# Mutating a minibinder against a MerR family regulator

The target is a MerR family transcriptional regulator from Actinomycetes.

Target sequence: MRIGELARRTGISARMLRYYEEQGLIAPQRGDNGYRGYDEALIERAEKIRCFLDAGVPTRAIAPMLHCIERSHEVIPGTASELRAMLVRDRMTERIDSLERNRTALTDLIHTMDREEARTTTPA

Starting binder: MMSLSELEEKAREYMKKMDKVKSIEELKEFEDEMFAEHGKQAAVLGFFMVEKFYDDIDNPDTPPEIKESAKKNIELLTELSKQ

Every structure and outcome here is a computer prediction, with no laboratory measurement behind it.

## Round 1: E31V/V44M/F47P/L77A

In the starting binder, Glu31 hydrogen-bonds to target His67 and forms a salt bridge with Arg71. Binder Val44 touches target Met86, Phe47 lies against the target's Met65, Cys68, Ile69, Leu83 and Leu87, and binder Leu77 meets target Pro64.

Together, the mutations are predicted to strengthen binding greatly, and this design becomes the incumbent, the best so far and the base for further mutations. The binder shifts position. Its Val31 touches target His67 and Cys68, Met44 reaches target Thr79, Glu82 and Met86, Pro47 meets target Phe52, Met65 and Leu83, and Ala77 keeps the Pro64 contact. Smaller side chains may let the helices settle better, though no single mutation can take the credit.

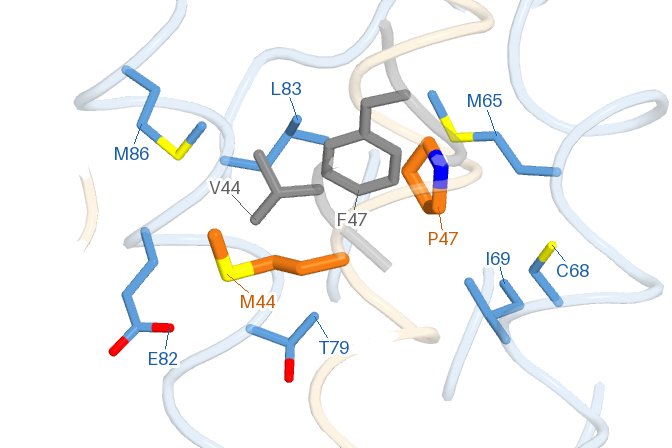
F47P and V44M near target Met65, Leu83 and Met86, with old side chains in gray, new ones in orange and target residues in blue. The close-ups each come from a single predicted structure, whose polar contacts are dashed; the text follows the consensus of the predictions, so the two can differ.

## Round 2: I24V/M44L/F48L/E51K

Binder Ile24 has no steady contact, while Met44 spans target Thr79, Glu82 and Met86. Binder Phe48 covers target Leu83, Met86 and Leu87, and Glu51 touches target Met65 and Leu87 and pairs with Arg91.

Predicted affinity is much lower. Leu44 trades target Met86 for Leu83, Leu48 loses target Leu87, and Lys51 gives up the salt bridge. Thinner packing and a positive charge near target Arg91 may both contribute.

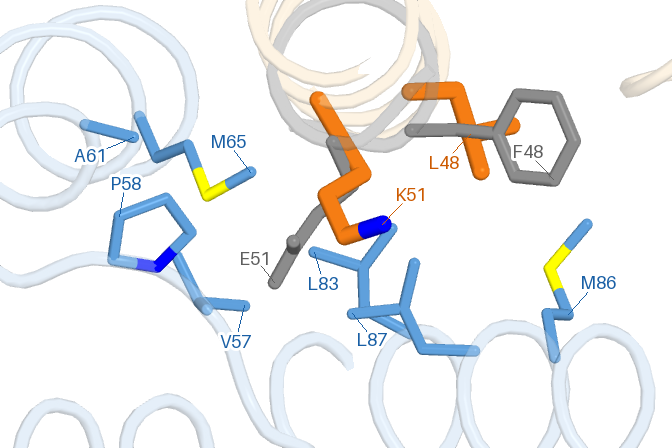
E51K and F48L beside target Met65, Leu83, Met86 and Leu87.

## Round 3: V31I/G46R/D58T/S81F

Binder Val31 rests against target His67 and Cys68, and Gly46 grazes Cys68. Binder Asp58 pairs with target Arg60, while Ser81 hydrogen-bonds to the target backbone at Ala63 and His67.

The set is predicted to be severely damaging, and no reliable complex emerges. Arginine and phenylalanine may be too large to replace such small residues, and Thr58 cannot form a salt bridge.

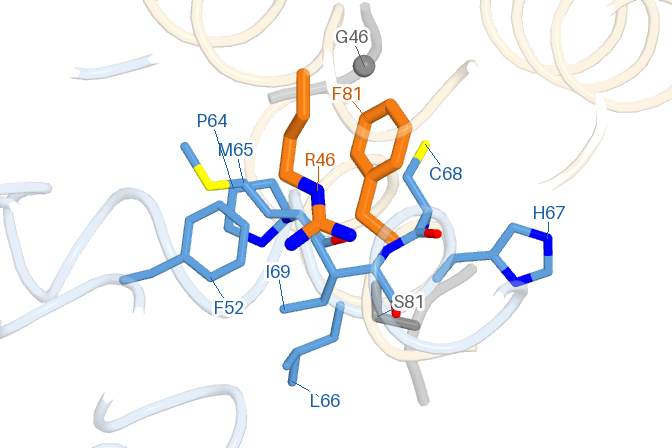
S81F and G46R laid onto the incumbent's pose, near target Pro64, His67 and Cys68.

## Round 4: E8Y/D32F/Y54F/L80I

Binder Glu8 touches target Met86 and sits near the like-charged Asp90. Binder Asp32 pairs with target Arg71, and Leu80 meets target His67. The binder's Tyr54 lies against target Arg60 and Ala61, hydrogen-bonding to the Arg60 backbone.

These mutations are predicted to weaken binding sharply, leaving the binder's placement uncertain. Removing both Asp32's charge and Tyr54's hydroxyl could explain it.

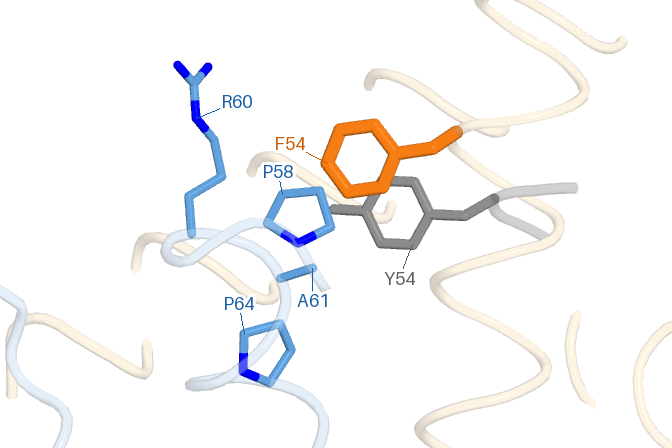
Y54F next to target Pro58, Arg60 and Ala61.

## Round 5: K40Y/M44N/T78L/S81I

Binder Lys40 has no lasting contact, and Thr78 only brushes target Ala63 and Pro64. Binder Met44 lies across target Thr79, Glu82 and Met86, while Ser81 bonds to the target backbone.

Predicted affinity falls steeply, with no dependable pose to inspect. Asparagine is shorter and more polar than methionine, and isoleucine lacks serine's hydroxyl, so either could be responsible.

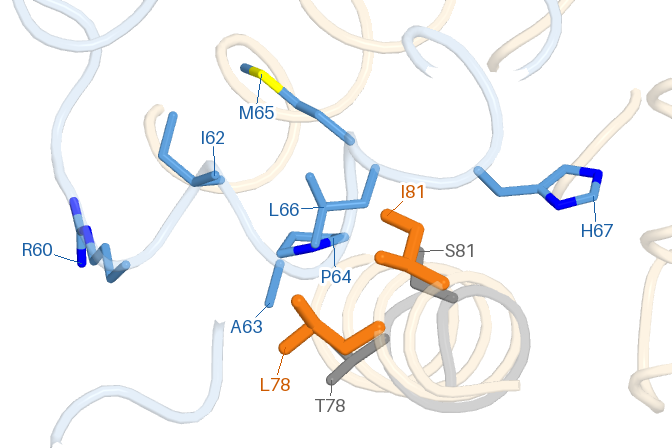
S81I and T78L overlaid on the incumbent's pose, by target Ala63, Pro64 and His67.

## Round 6: R12M/F35Y/D55E/A77S

Binder Arg12 and Asp55 form salt bridges with target Asp90 and Arg91, respectively. Binder Phe35 touches target Cys68 and Arg71, and Ala77 meets target Pro64.

Although mostly conservative, the changes are predicted to be very damaging, and the binder finds no convincing position. New hydroxyls at positions 35 and 77 may be awkward to bury, and Met12 cannot keep the salt bridge.

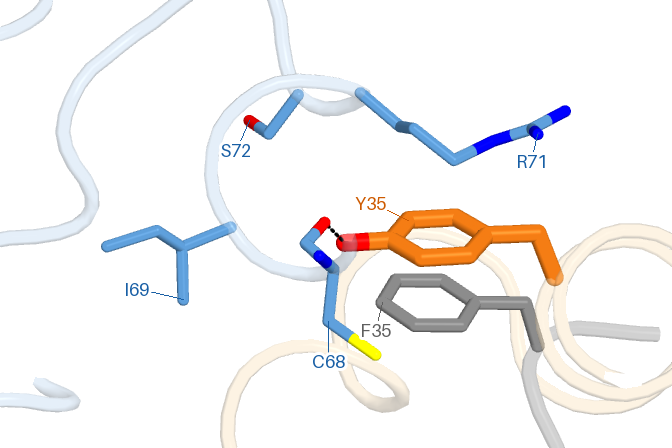
F35Y alongside target Cys68, Ile69 and Arg71.

## Round 7: Y54L/E68A

Binder Tyr54 combines contact with target Arg60 and Ala61 with its backbone hydrogen bond. Binder Glu68 makes no steady contact.

The pair is predicted to weaken binding considerably. Leu54 still touches target Arg60 and Ala61 and adds Pro58, but the hydrogen bond disappears. Since the binder's Ala68 also stays clear of the target, losing tyrosine is the likelier cause.

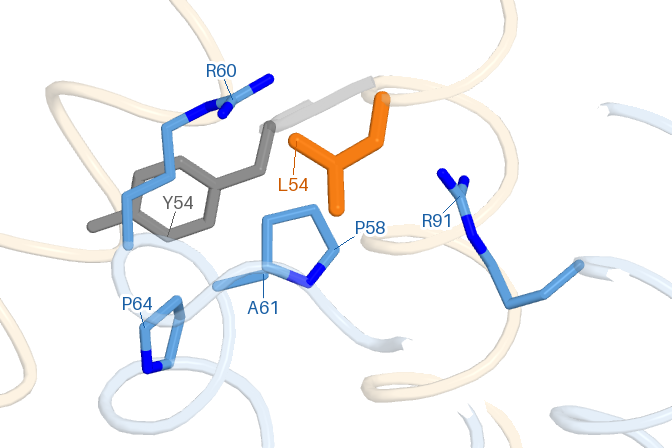
Y54L near target Pro58, Arg60 and Ala61.

## Round 8: Y54L/K67A

The same replacement of binder Tyr54, the partner of target Arg60 and Ala61, now comes with a change at binder Lys67, which has no regular target contact.

Predicted affinity is lower. Leu54 keeps both neighbors without the hydrogen bond, and binder Phe48 loses target Met86. Nonpolar contact alone seems a poor substitute for tyrosine.

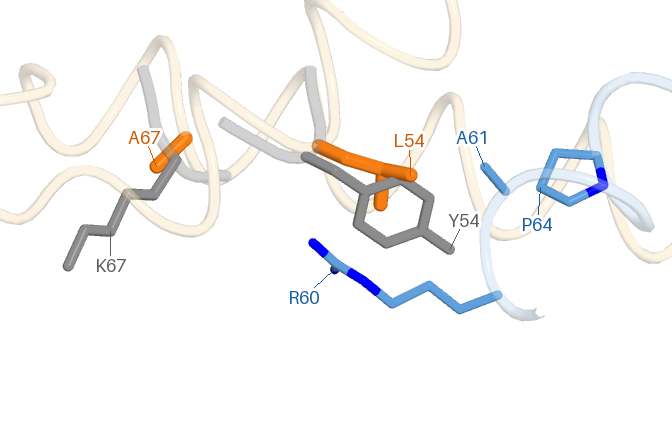
Y54L and K67A, with target Arg60, Ala61 and Pro64.

## Round 9: Y54L/D55R

Here the binder changes at both Tyr54, bonded to the backbone of target Arg60, and Asp55, paired with target Arg91.

This combination is predicted to be damaging. Leu54 touches target Pro58 and Ala61 but leaves Arg60. Arg55 merely skims the target's acidic Asp90, Glu94 and Asp97, so the charge reversal apparently earns no replacement for the lost salt bridge.

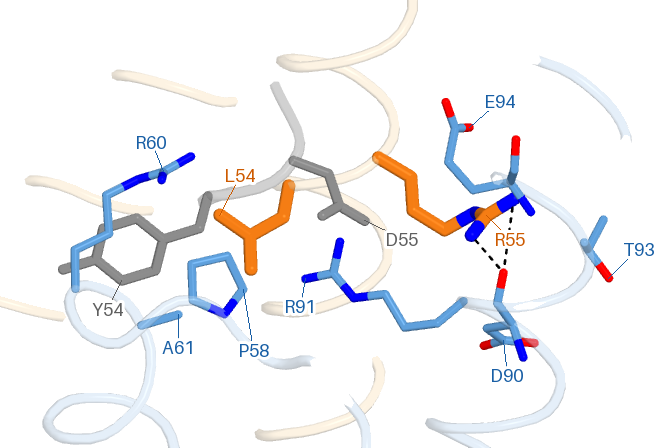
Y54L and D55R near target Arg60, Asp90, Arg91 and Glu94.

## Round 10: M44E/D55N

Binder Met44 contacts target Thr79, Glu82 and Met86, and Asp55 offers its charge to target Arg91.

Predicted affinity drops heavily, and the complex cannot be modelled with confidence. Glu44 would put a negative charge near target Glu82 and into a partly nonpolar site, while Asn55 would give up the salt bridge.

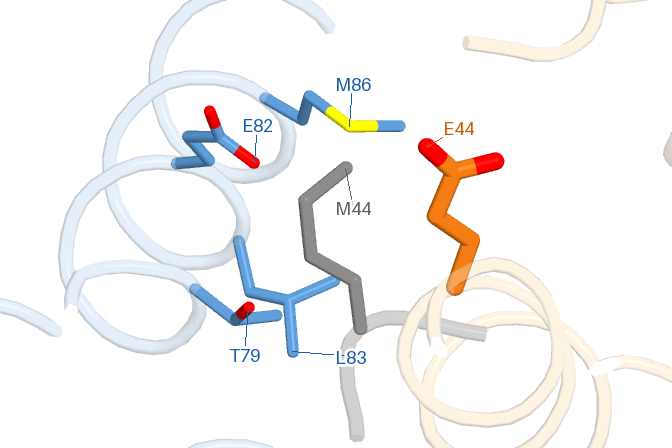
M44E facing target Thr79, Glu82, Leu83 and Met86.

## Round 11: S5N/Y54L

Binder Ser5 makes only glancing contact with target Arg89, while Tyr54 sits against target Arg60 and Ala61.

The mutations are predicted to weaken binding. Asn5 remains peripheral, and Leu54 again lacks the hydrogen bond. Y54L has now fared worse with several different companions, which points to the tyrosine itself as important.

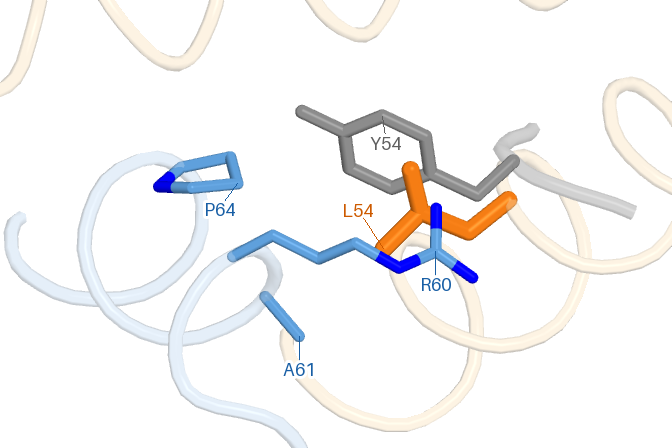
Y54L with target Arg60, Ala61 and Pro64.

## Round 12: V31W/A77F

Two small binder residues become aromatic: Val31, beside target His67 and Cys68, and Ala77, beside target Pro64.

Predicted affinity is far lower. Both rings reach target Met65, but Trp31 loses His67, and the unchanged binder Tyr54 loses its hydrogen bond. The added bulk may push the binder out of its earlier fit.

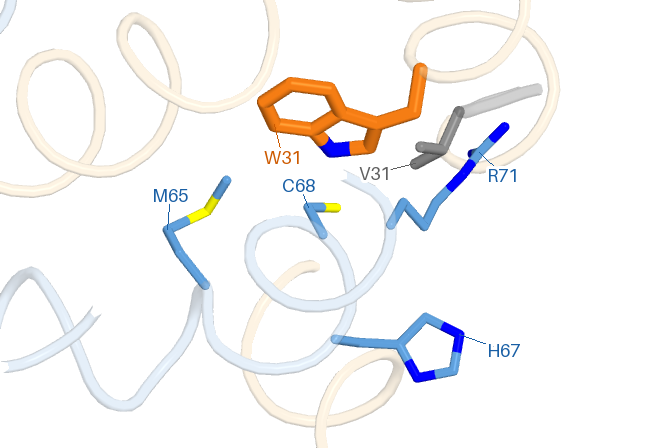
V31W among target Met65, His67, Cys68 and Arg71.

## Round 13: F48H/E51D

Binder Phe48 covers target Leu83, Met86 and Leu87. Binder Glu51 touches target Met65 and Leu87 while pairing with Arg91.

These substitutions are predicted to be damaging. His48 retains only target Met86. Asp51 keeps the salt bridge, but loses target Met65 and sits near the like-charged Asp90. Reduced coverage of the nonpolar surface is a plausible cause.

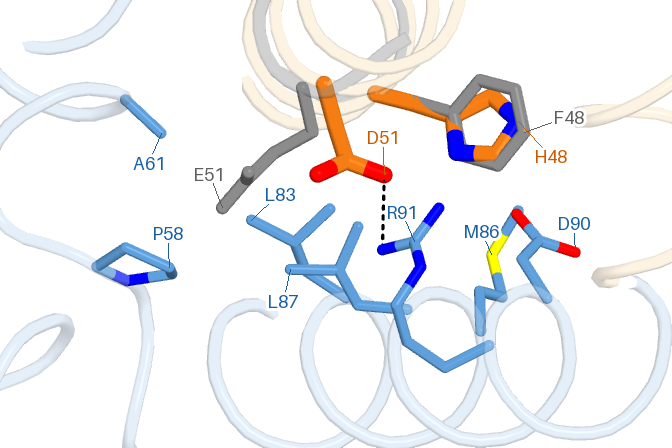
E51D and F48H by target Met86, Leu87, Asp90 and Arg91.

## Round 14: G46L/V50N/E51M/D58W

Binder Gly46 lies just within reach of target Cys68, and Val50 nestles against target Ala61, Pro64 and Met65. Binder Glu51 and Asp58 pair with target Arg91 and Arg60, respectively.

The set is predicted to weaken binding drastically, and no trustworthy pose results. Crowding at position 46, a polar residue at 50 or the lost salt bridges could be to blame, so little can be learned about Met51 itself.

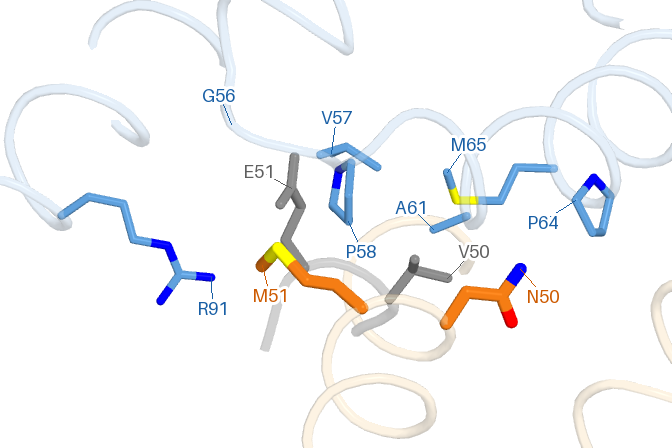
E51M and V50N near target Ala61, Pro64, Met65 and Arg91.

## Round 15: E51I/L76F

Binder Glu51 lies against target Met65 and Leu87 and forms its salt bridge with Arg91. Binder Leu76 has no steady target contact.

The pair is predicted to be strongly advantageous, and it becomes the new incumbent. Ile51 gives up the salt bridge and sits against target Met65 and Met86, a setting that plausibly suits a branched hydrocarbon better than a charge. Nearby, binder Met44 gains target Val75 and Pro47 gains target Thr79. Phe76 stays off the interface but could help through the binder's own fold, so the gain cannot be assigned to E51I alone.

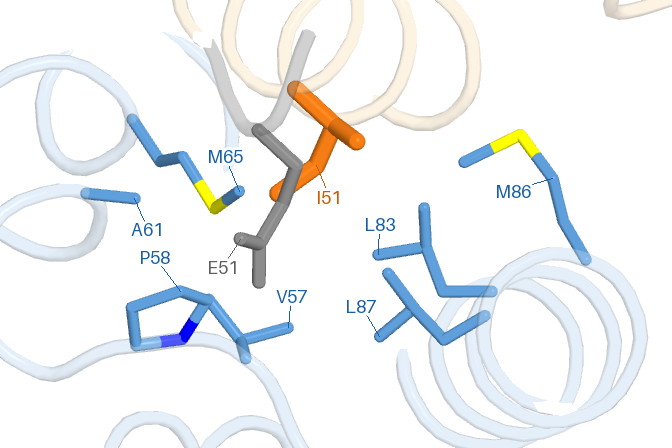
E51I beside target Met65, Met86 and Leu87.

## Round 16: M44Q/Y54Q

In the new incumbent, Met44 touches target Val75 and Thr79, and Tyr54 keeps its hold on target Arg60 and Ala61.

Predicted affinity is much lower, with no credible placement for the binder. Glutamine can form hydrogen bonds, but probably replaces neither methionine's nonpolar surface nor tyrosine's rigid reach.

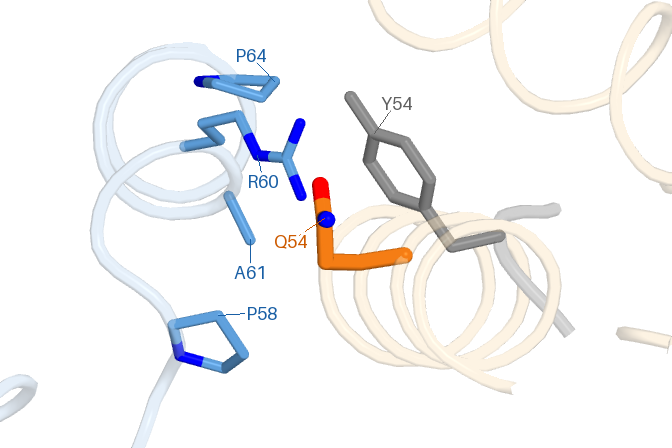
Y54Q near target Pro58, Arg60 and Ala61.

## Round 17: F48N/V50L

Binder Phe48 now lies on target Glu82, Leu83 and Met86, while Val50 fits against target Ala61, Pro64 and Met65.

The changes are predicted to be highly damaging, and the pose is unresolved. Asn48 would remove a broad nonpolar face, and Leu50 may overfill the space that valine occupies.

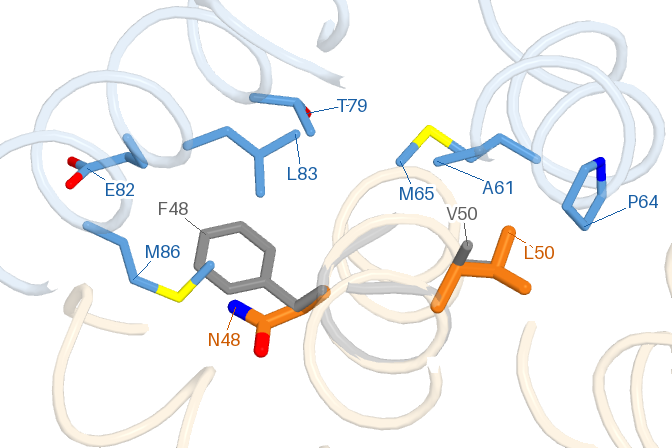
V50L and F48N placed on the incumbent's pose, near target Pro64, Met65, Leu83 and Met86.

## Round 18: K40I/P47F/Y54K/T78E

Binder Lys40 now pairs with target Glu74, and Pro47 touches target Phe52, Met65, Ile69 and Thr79. Binder Tyr54 bonds to target Arg60, while Thr78 skirts target Ala63 and Pro64.

This set is predicted to weaken binding severely, and it yields no reliable structure of the complex. Possible causes include the lost salt bridge, extra bulk at position 47 and a positive Lys54 beside target Arg60.

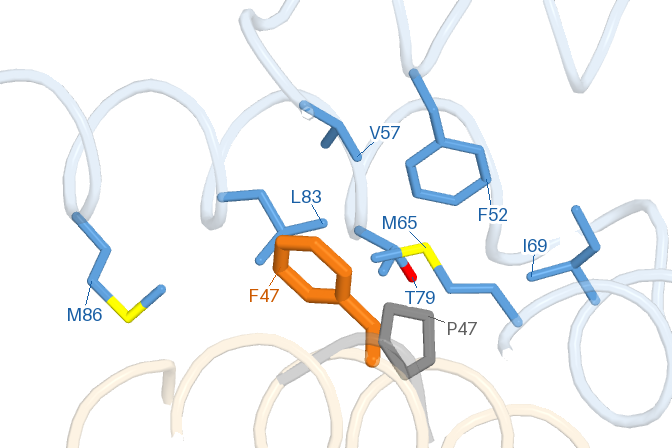
P47F superimposed on the incumbent's pose, among target Phe52, Met65, Ile69 and Thr79.

## Round 19: D32E/P47F/D55E/A77L

Binder Asp32 pairs with target Arg71, and Asp55 now sits near the like-charged target Asp90. Binder Pro47, by target Phe52, Met65, Ile69 and Thr79, and Ala77, by target Pro64, both revert to their starting residues.

Predicted affinity falls a long way. Glu32 keeps the salt bridge, Glu55 approaches the acidic target Glu94, Phe47 trades target Thr79 for Leu83, and Leu77 still touches target Pro64. Such similar contacts do not explain the loss well, though the result fits a preference for small residues at 47 and 77.

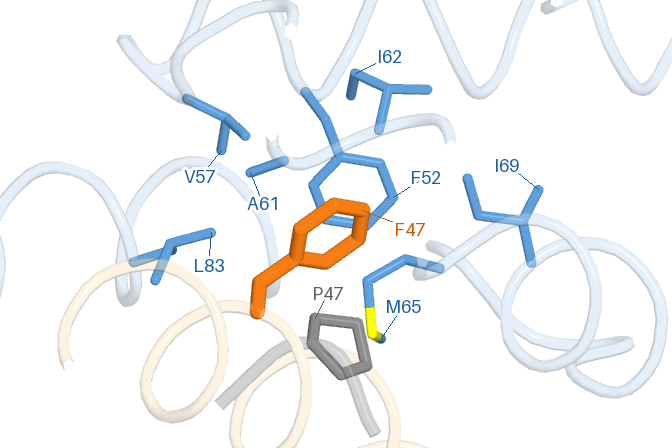
P47F near target Phe52, Met65, Ile69 and Leu83.

## What the predictions favor

The best design comes from round 15 and carries E31V/V44M/F47P/E51I/L76F/L77A. Its modelled interface is confident, and its predicted affinity is far higher than that of the starting binder.

Final binder: MMSLSELEEKAREYMKKMDKVKSIEELKEFVDEMFAEHGKQAAMLGPFMVIKFYDDIDNPDTPPEIKESAKKNIEFATELSKQ

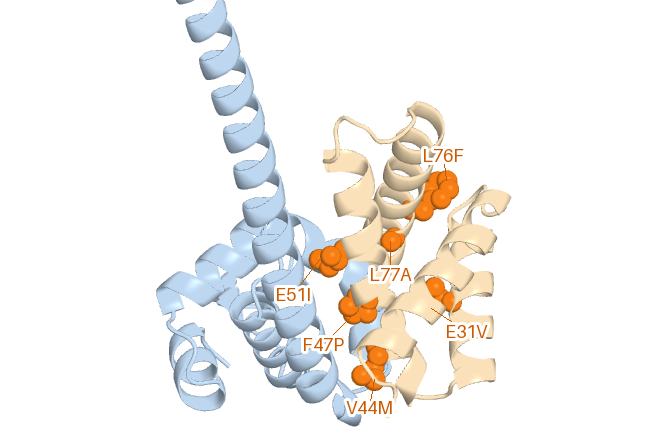
The final complex, with the target in pale blue, the binder in pale orange and the side chains that differ from the start as orange spheres.

The predictions favor a nonpolar center on the binder's third helix. Met44 reaches target Val75 and Thr79, compact Pro47 sits by target Phe52, Met65 and Ile69, and aromatic Phe48 covers target Leu83 and Met86. The binder's branched Val50 and Ile51 both meet target Met65. On the neighboring helices, small Val31 and Ala77 suit target His67 and Cys68, and Pro64, respectively.

Around that center, the predictions favor specific polar contacts. The best supported is binder Tyr54, with its ring against target Arg60 and Ala61 and its hydrogen bond to the backbone. Binder Ser81 also bonds to the target backbone, while Glu8, Asp32, Lys40 and Asp58 pair with target Arg89, Arg71, Glu74 and Arg60, respectively.

The changes to avoid appear to be replacing Tyr54, putting polar side chains at binder positions 44, 48 or 50, and adding bulk at 31, 46, 47, 77 or 81. Because the mutations came in groups, these are tendencies in the predictions, and few can be pinned on a single residue.